The target was the secretion system C-terminal sorting domain-containing protein of a Flavobacteriales bacterium.

Target sequence: MDSSEIDLRISPNPANDYINVEVDFKSQPSEIVLISERGYIYFKKDISSIRSSQEFTVDISTVPAGKYLVTVVNGKTYTTPQKLVVVR

Starting nanobody, numbered sequentially along the chain: DVQLVESGGGVVQPGGSLRLSCVASGYRSIILLAGWYRQAPGKEREKVAHINFFEPPTYADSAKGRFTISRDESKNTVYLQMNSLRPEDTAAYYCRALILSGLRFYWGQGTLVTVSS

Here is the predicted structure of the unmutated complex.
């Protein structure tokens, strides 16, 4: 197992307007991505301004209710995706 | 580099069964969702079955009741169990999968299924 692999945790789940994201950074993250159950990239948010924090909040109030896979992009590296349910 | 490799095709008699496998390989090549497609000579490629990470699998009308798509996450593999095979199932079968690495769809190279007496 690659020791540089990033672990992603999300809460709450189900979520409505926001999610709290915990990720262990070796380098600056650039985007958080929500992928719909049909495989479309439904939501991308630039998170490159987040410094040194391993925990941050993402506003998902514009994301429709549904089921998603969530991953964080760090260069060309992706975190292991986590399942998320958005409720409205 | 990410690769999808299908296997399990072959020649089988009508009424027979085959199990196709689609294995993703490469760095962080985790399959997020996948489908099986087929293309008979002279015809357009058509969707046969689809599986994602939440909902029950879906099937084309021609496959319902005879084919079952499944996955083994520990082996990063998607399967198509094909039962009660008919001559019209003769085709090249292709795996298409959304892969974590690159977050895009990839196609396998195909595996040939021939159903004949």
């Amino acid at each position: 197992m690659d020791s540089s692999e990033i672990d992603l945790r999300i809460s709450p789940n189900p979520a409505n307007d926001y999610i709290n994201v915990e990720v262990d950074f070796k380098s600056q993250p650039s985007e958080i991505v929500l992928i719909s159950e049909r495989g479309y990239i439904y939501f991308k948010k630039d998170i490159s301004s987040i410094r040194s924090s391993q925990e941050f909040t993402v506003d998902i109030s514009t994301v429709p209710a549904g089921k998603y896979l969530v991953t964080v992009v760090n260069g060309k590296t992706y975190t292991t995706p986590q399942k998320l349910v958005v409720v409205r | 580099d990410v690769q999808l490799v299908e296997s399990g095709g072959g020649v089988v008699q009508p009424g027979g069964s085959l199990r196709l496998s689609c294995v993703a390989s490469g760095y962080r090549s985790i399959i997020l969702l996948a489908g099986w497609y087929r293309q008979a000579p002279g015809k357009e490629r058509e969707k046969v079955a689809h599986i994602n990470f939440f909902e029950p699998p879906t099937y084309a009308d021609s496959a319902k009741g005879r084919f079952t798509i499944s996955r083994d996450e520990s082996k990063n593999t998607v399967y198509l169990q094909m039962n009660s095979l008919r001559p019209e199932d003769t085709a090249a079968y292709y795996c298409r999968a959304l892969i974590l690495s690159g977050l895009r769809f990839y196609w396998g190279q195909g595996t040939l299924v021939t159903v004949s007496s």

All structures and outcomes here are model-based predictions, and none has been tested experimentally.

The first mutant was L32R/E55Y. The binder's Leu32, in CDR1, packed against the target's Leu69 and Pro81, while Glu55, in CDR2, lay near the target's like-charged Glu37. The pair was predicted to be unfavorable for binding, so the starting design remained the incumbent. No reliable pose emerged. Arginine may have suited that nonpolar patch poorly, though either substitution could have been responsible.

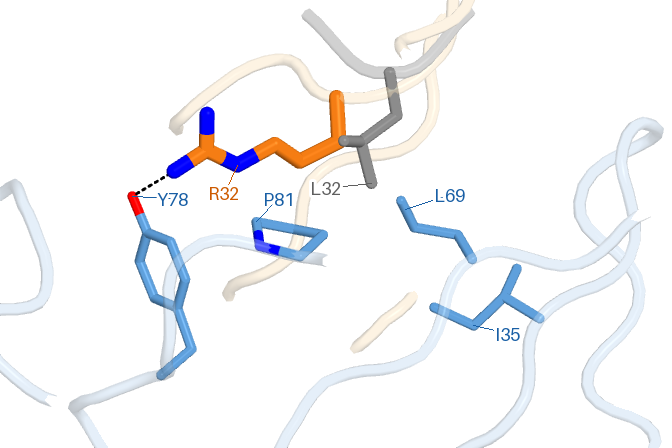
L32R with the old side chain gray, the new one orange, and target residues Ile35, Leu69, Tyr78 and Pro81 blue. These views use one predicted model apiece and draw its polar contacts as dashes; the description keeps to bonds found in a majority of the models.

E55D/S101P shortened that same acidic side chain and replaced Ser101 in CDR3, which had no lasting target contact. The predicted result was improved binding, and this mutant became the incumbent. Asp55, though still near Glu37, formed a salt bridge with the target's Lys67, and Pro101 rested on the target's Lys76 and Tyr78. Either gain might have outweighed the contacts lost elsewhere.

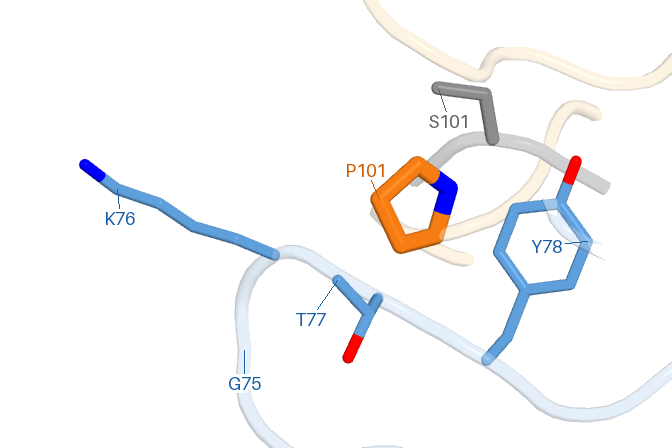
S101P beside target residues Gly75 to Tyr78.

F54K/L100M replaced CDR2's Phe54, which lay against the target's Glu37, Lys67, Tyr68, Leu69 and Lys83, and CDR3's Leu100, which touched the target's Thr71 and Tyr78. The modelled complex was far less stable and had no dependable pose. Putting lysine between two target lysines was a plausible cause, although the methionine was not tested separately.

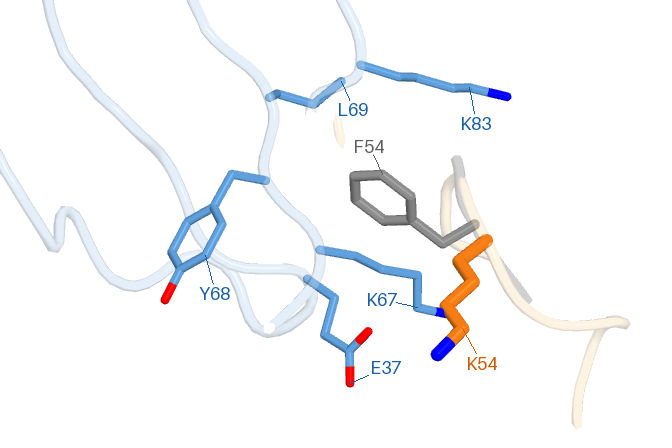
F54K laid onto the earlier pose, with target Glu37, Lys67, Leu69 and Lys83.

P101S/F105L removed the proline from the target's Lys76 and Tyr78 and changed CDR3's Phe105, which only grazed the target's Arg38. This mutant's predicted binding fell short of the incumbent's. Its placement was uncertain, but losing proline's packing and backbone rigidity may have contributed.

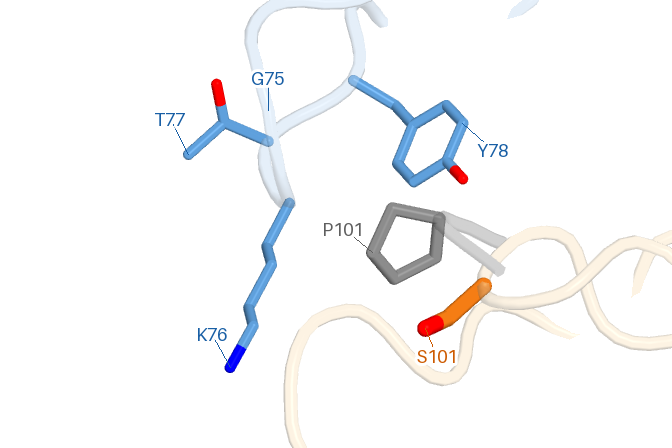
P101S beside target residues Gly75 to Tyr78.

L33R altered a CDR1 leucine lying on the target's Arg38 and Gly39. Relative to the incumbent, it seemed in the model to disfavor complex formation. With no trustworthy pose, repulsion from Arg38 was only a reasonable guess.

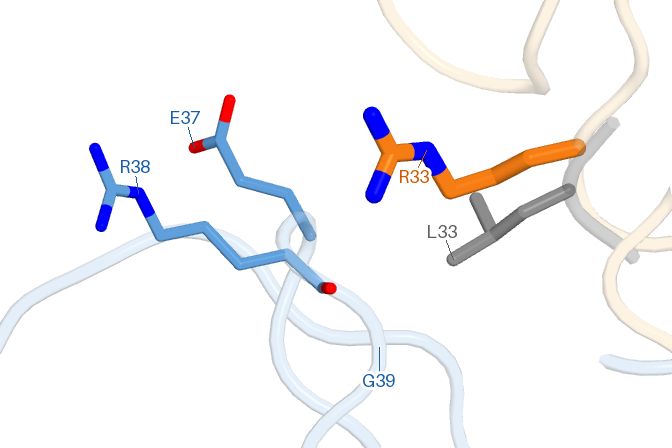
L33R with target Glu37, Arg38 and Gly39.

I30L/N52G changed CDR1's Ile30, which leaned on the target's Tyr78, and CDR2's Asn52, which skimmed the target's Glu37. Predicted binding rose, and both substitutions were carried forward. Leu30 reached Pro81 as well as Tyr78, while the binder's His50 and Phe53 gained hydrogen bonds to Glu37. Leucine's shape may have fitted better, or glycine may have let CDR2 settle closer.

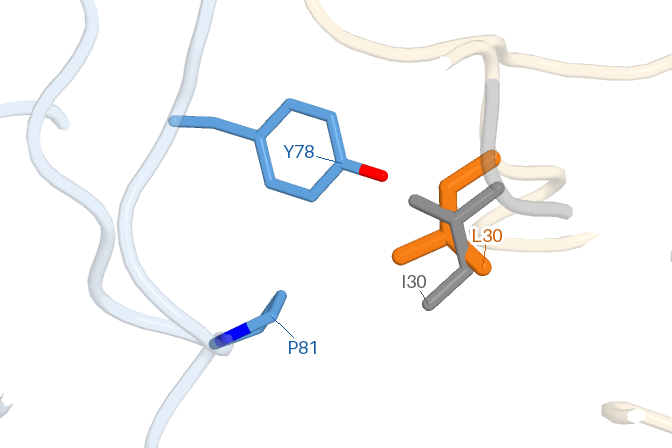
I30L with target Tyr78 and Pro81.

L32W enlarged the leucine sitting on the target's Leu69 and Pro81. It was computed to be strongly unfavorable for binding. Tryptophan touched the target's Ile35, Leu69 and Thr71, but the binder lost the His50 hydrogen bond and contacts made by Leu103 and Phe105. The large ring probably pushed neighboring parts of the interface apart.

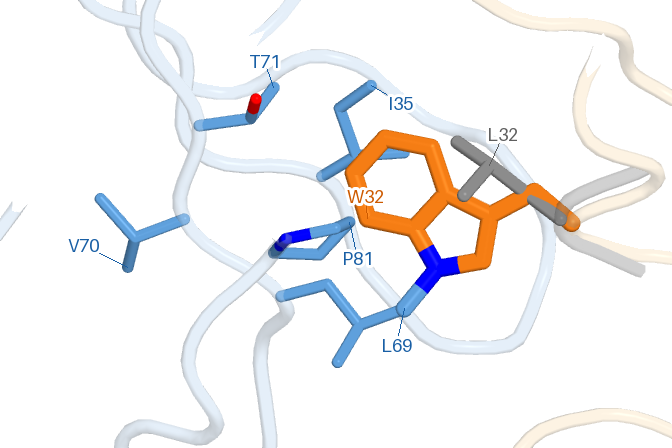
L32W with target Ile35, Leu69, Thr71 and Pro81.

L30F/F54I replaced Leu30, on the target's Tyr78 and Pro81, and Phe54, on its Glu37, Lys67, Tyr68 and Lys83. The expected result was a loss of binding. Phe30 no longer reached Pro81, Ile54 traded Tyr68 for Leu69, and the binder's Arg28 lost a backbone hydrogen bond to Tyr78. Both substitutions kept the side chains nonpolar, which suggested that shape mattered too.

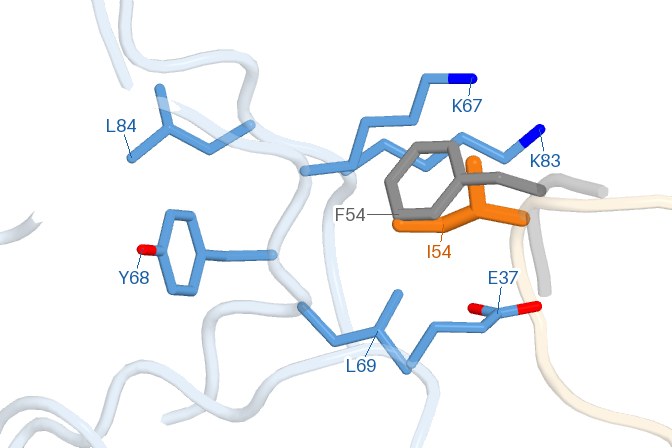
F54I with target Glu37, Lys67, Tyr68, Leu69 and Lys83.

G52R/L103G changed Gly52, at the fringe of the target's Glu37, and CDR3's Leu103, which covered the target's Val33, Ile35 and Val73. The complex was predicted to be much less stable. Arg52 formed a salt bridge with Glu37, but Gly103 held no contact, and the His50 hydrogen bond disappeared. The new charge pair apparently could not offset lost packing or a crowded CDR2.

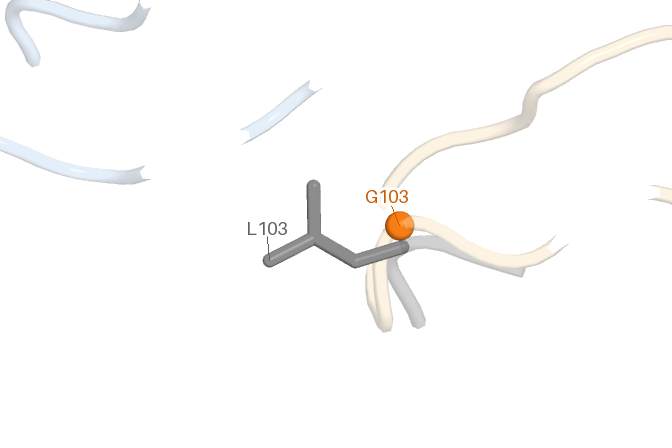
L103G with the old binder laid onto the new pose, and no target residue close enough to draw.

S29T/L30M varied CDR1's Ser29, which brushed the target's Tyr78, and Leu30, on Tyr78 and Pro81. The mutant's modelled binding roughly matched that of the incumbent, which was retained. Both positions kept their contacts, so flexible methionine seemed an adequate stand-in for leucine.

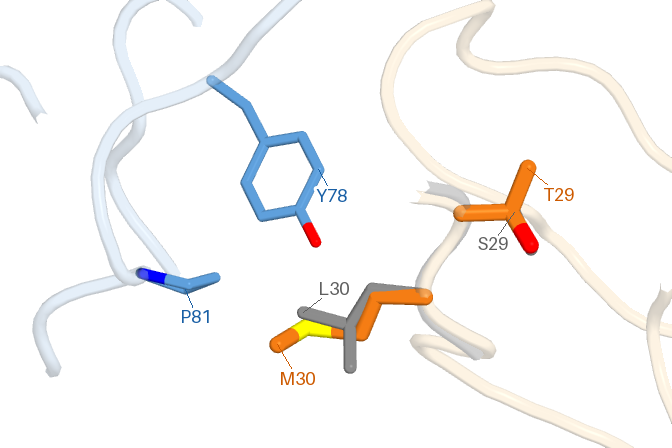
S29T/L30M with target Tyr78 and Pro81.

L33I/L103H replaced Leu33, along the target's Glu37 to Gly39, and Leu103, on its Val33, Ile35 and Val73. The pair seemed to leave predicted complex formation about unchanged and was not adopted. Ile33 touched only Glu37, while His103 met the target's Val33 and Ile41 and hydrogen-bonded to its Glu31. That polar contact may have compensated for lost nonpolar packing.

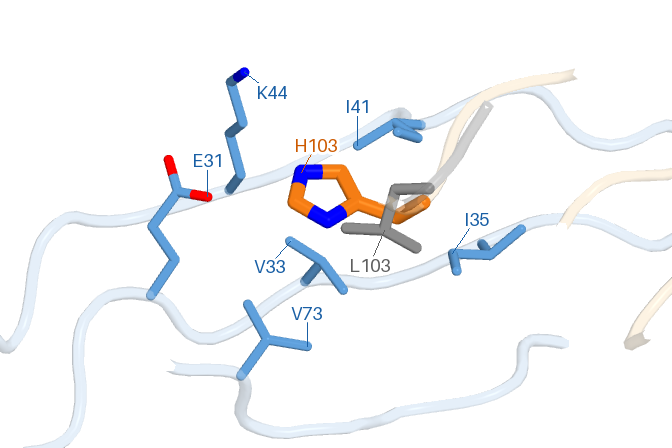
L103H with target Glu31, Val33, Ile35, Ile41 and Val73.

L32P put proline in place of the leucine bridging the target's Leu69 and Pro81. Computed binding dropped. Pro32 kept only Leu69, probably because its compact ring could not span the patch.

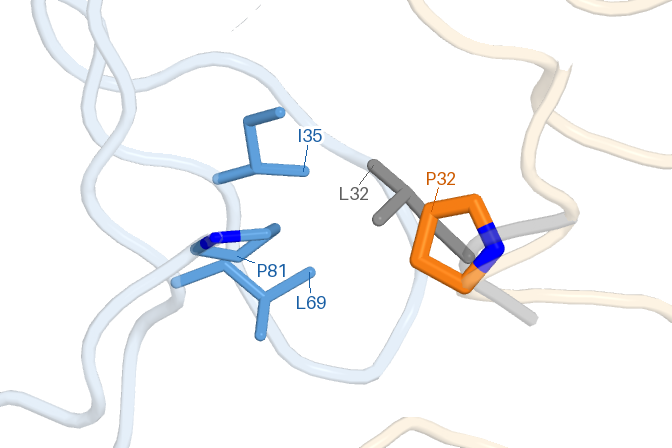
L32P with target Ile35, Leu69 and Pro81.

S29V/L100S changed Ser29, at the edge of the target's Tyr78, and Leu100, on its Thr71 and Tyr78. The pair was predicted to be highly unfavorable for binding. Val29 made no steady contact, Ser100 lost Thr71, and the binder's Arg28, Leu32 and Pro101 each lost contact with a target partner. Shrinking the well-packed leucine was the likelier cause, though it was not isolated.

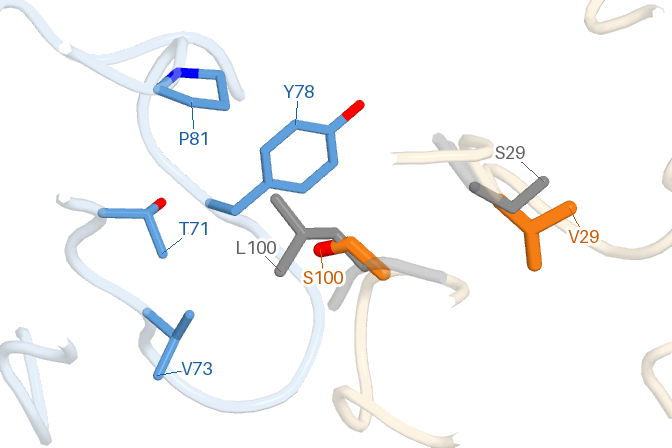
S29V/L100S with target Thr71, Val73, Tyr78 and Pro81.

F53Y added a hydroxyl to a CDR2 ring that touched the target's Ser36, Glu37 and Leu69, while its backbone hydrogen-bonded to Glu37 and Lys83. The modelled result was better binding, making this the incumbent. Tyr53 kept the Glu37 bond and lay across Leu69 and Pro81, and the binder's Pro101 gained the target's Val73. No hydroxyl bond appeared, so the benefit may have come from reseating the ring.

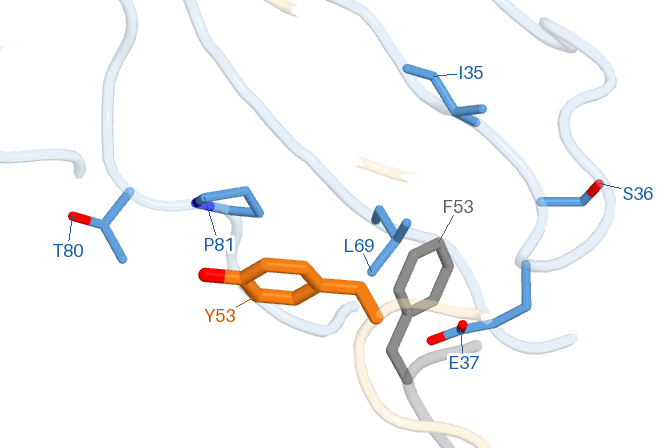
F53Y with target Ser36, Glu37, Leu69 and Pro81.

S29A trimmed the serine that only brushed the target's Tyr78. The predicted complex was about equally stable, and the incumbent stayed. Alanine was just as peripheral, and small gains and losses elsewhere appeared to cancel.

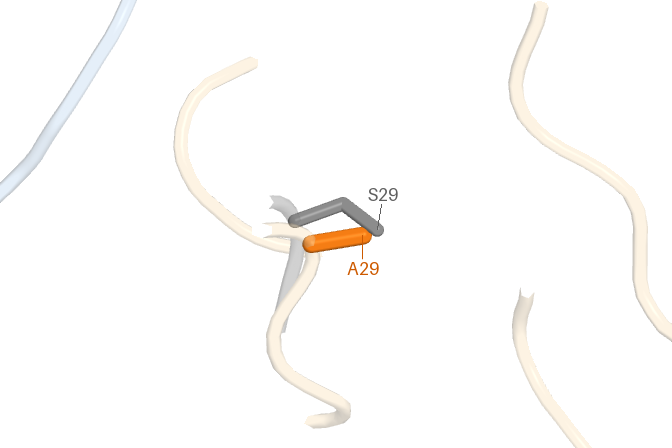
S29A, with no target residue close enough to draw.

G52H/P101N replaced Gly52, just touching the target's Glu37, and Pro101, nestled against its Val73 and the loop from Gly75 to Tyr78. The mutant's computed binding greatly underperformed the incumbent's. Neither new residue held a contact, and the pose shifted, bringing the binder's Tyr27 onto that loop. Added bulk in CDR2, loss of the proline, or both may have dislodged the binder.

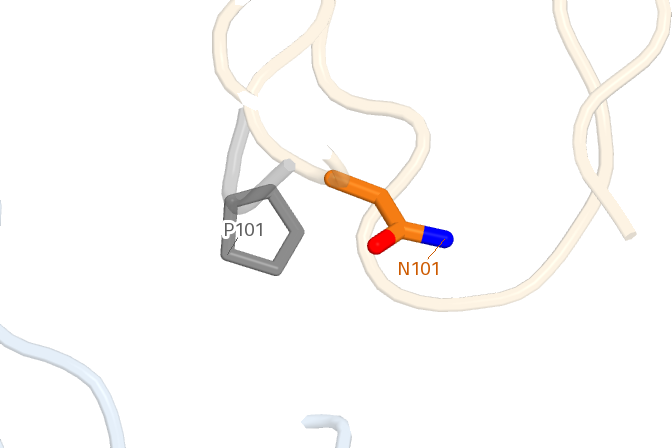
P101N with the old binder laid onto the new pose, and no target residue close enough to draw.

Y53L removed the aromatic ring lying on the target's Leu69 and Pro81. Relative to the incumbent, it was predicted to disfavor complex formation. Leu53 touched the target's Ile35, Glu37 and Leu69 but missed Pro81, as did the binder's Leu30 and Leu32. Tyrosine had probably helped hold this cluster together.

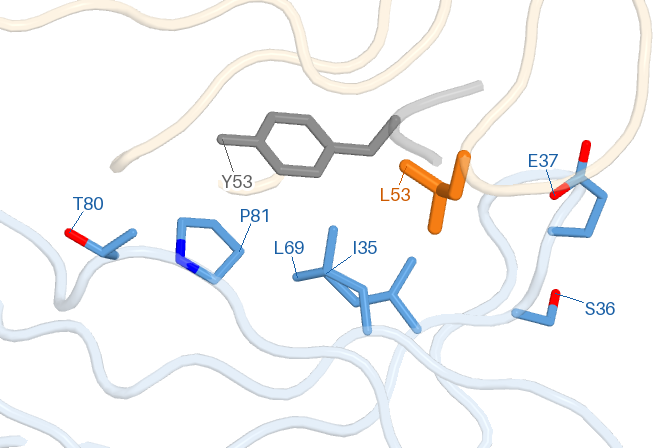
Y53L with target Ile35, Glu37, Leu69 and Pro81.

The best design overall carried I30L/N52G/F53Y/E55D/S101P. It had a confidently modelled interface and was predicted to bind far better than the starting nanobody.

Final sequence: DVQLVESGGGVVQPGGSLRLSCVASGYRSLILLAGWYRQAPGKEREKVAHIGYFDPPTYADSAKGRFTISRDESKNTVYLQMNSLRPEDTAAYYCRALILPGLRFYWGQGTLVTVSS

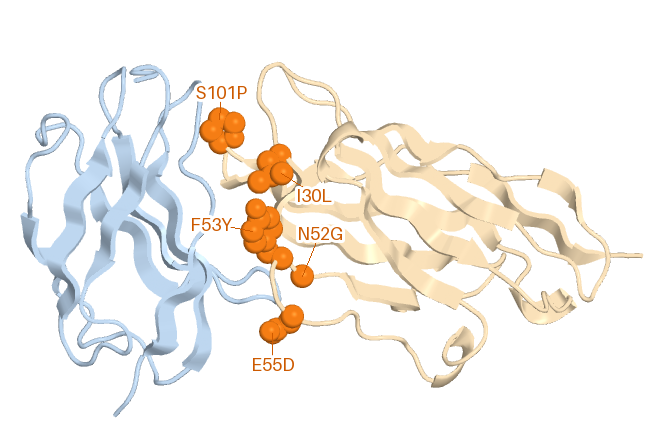
The final complex, with the target pale blue, the binder pale orange, and side chains differing from the start as orange spheres.

The predictions favored covering the target's Leu69, Tyr78 and Pro81 with well-fitted, largely nonpolar side chains. On the binder, that meant leucine or methionine at 30, leucine at 32 and 100, tyrosine at 53 and phenylalanine at 54. They also favored proline at 101 against the target's Gly75 to Tyr78 loop, glycine at 52 amid the CDR2 hydrogen bonds to the target's Glu37, and aspartate at 55 facing the target's Lys67. Only the preferences at 32 and 53, and against arginine at 33, rested on single substitutions; the others came from pairs.

Binder position 29 tolerated alanine or threonine, and 103 accepted histidine alongside isoleucine at 33. The predictions argued against tryptophan or proline at 32 and leucine at 53 and, less certainly, against positive charge at 32 or 54, bulk at 52, and very small side chains at 100 or 103.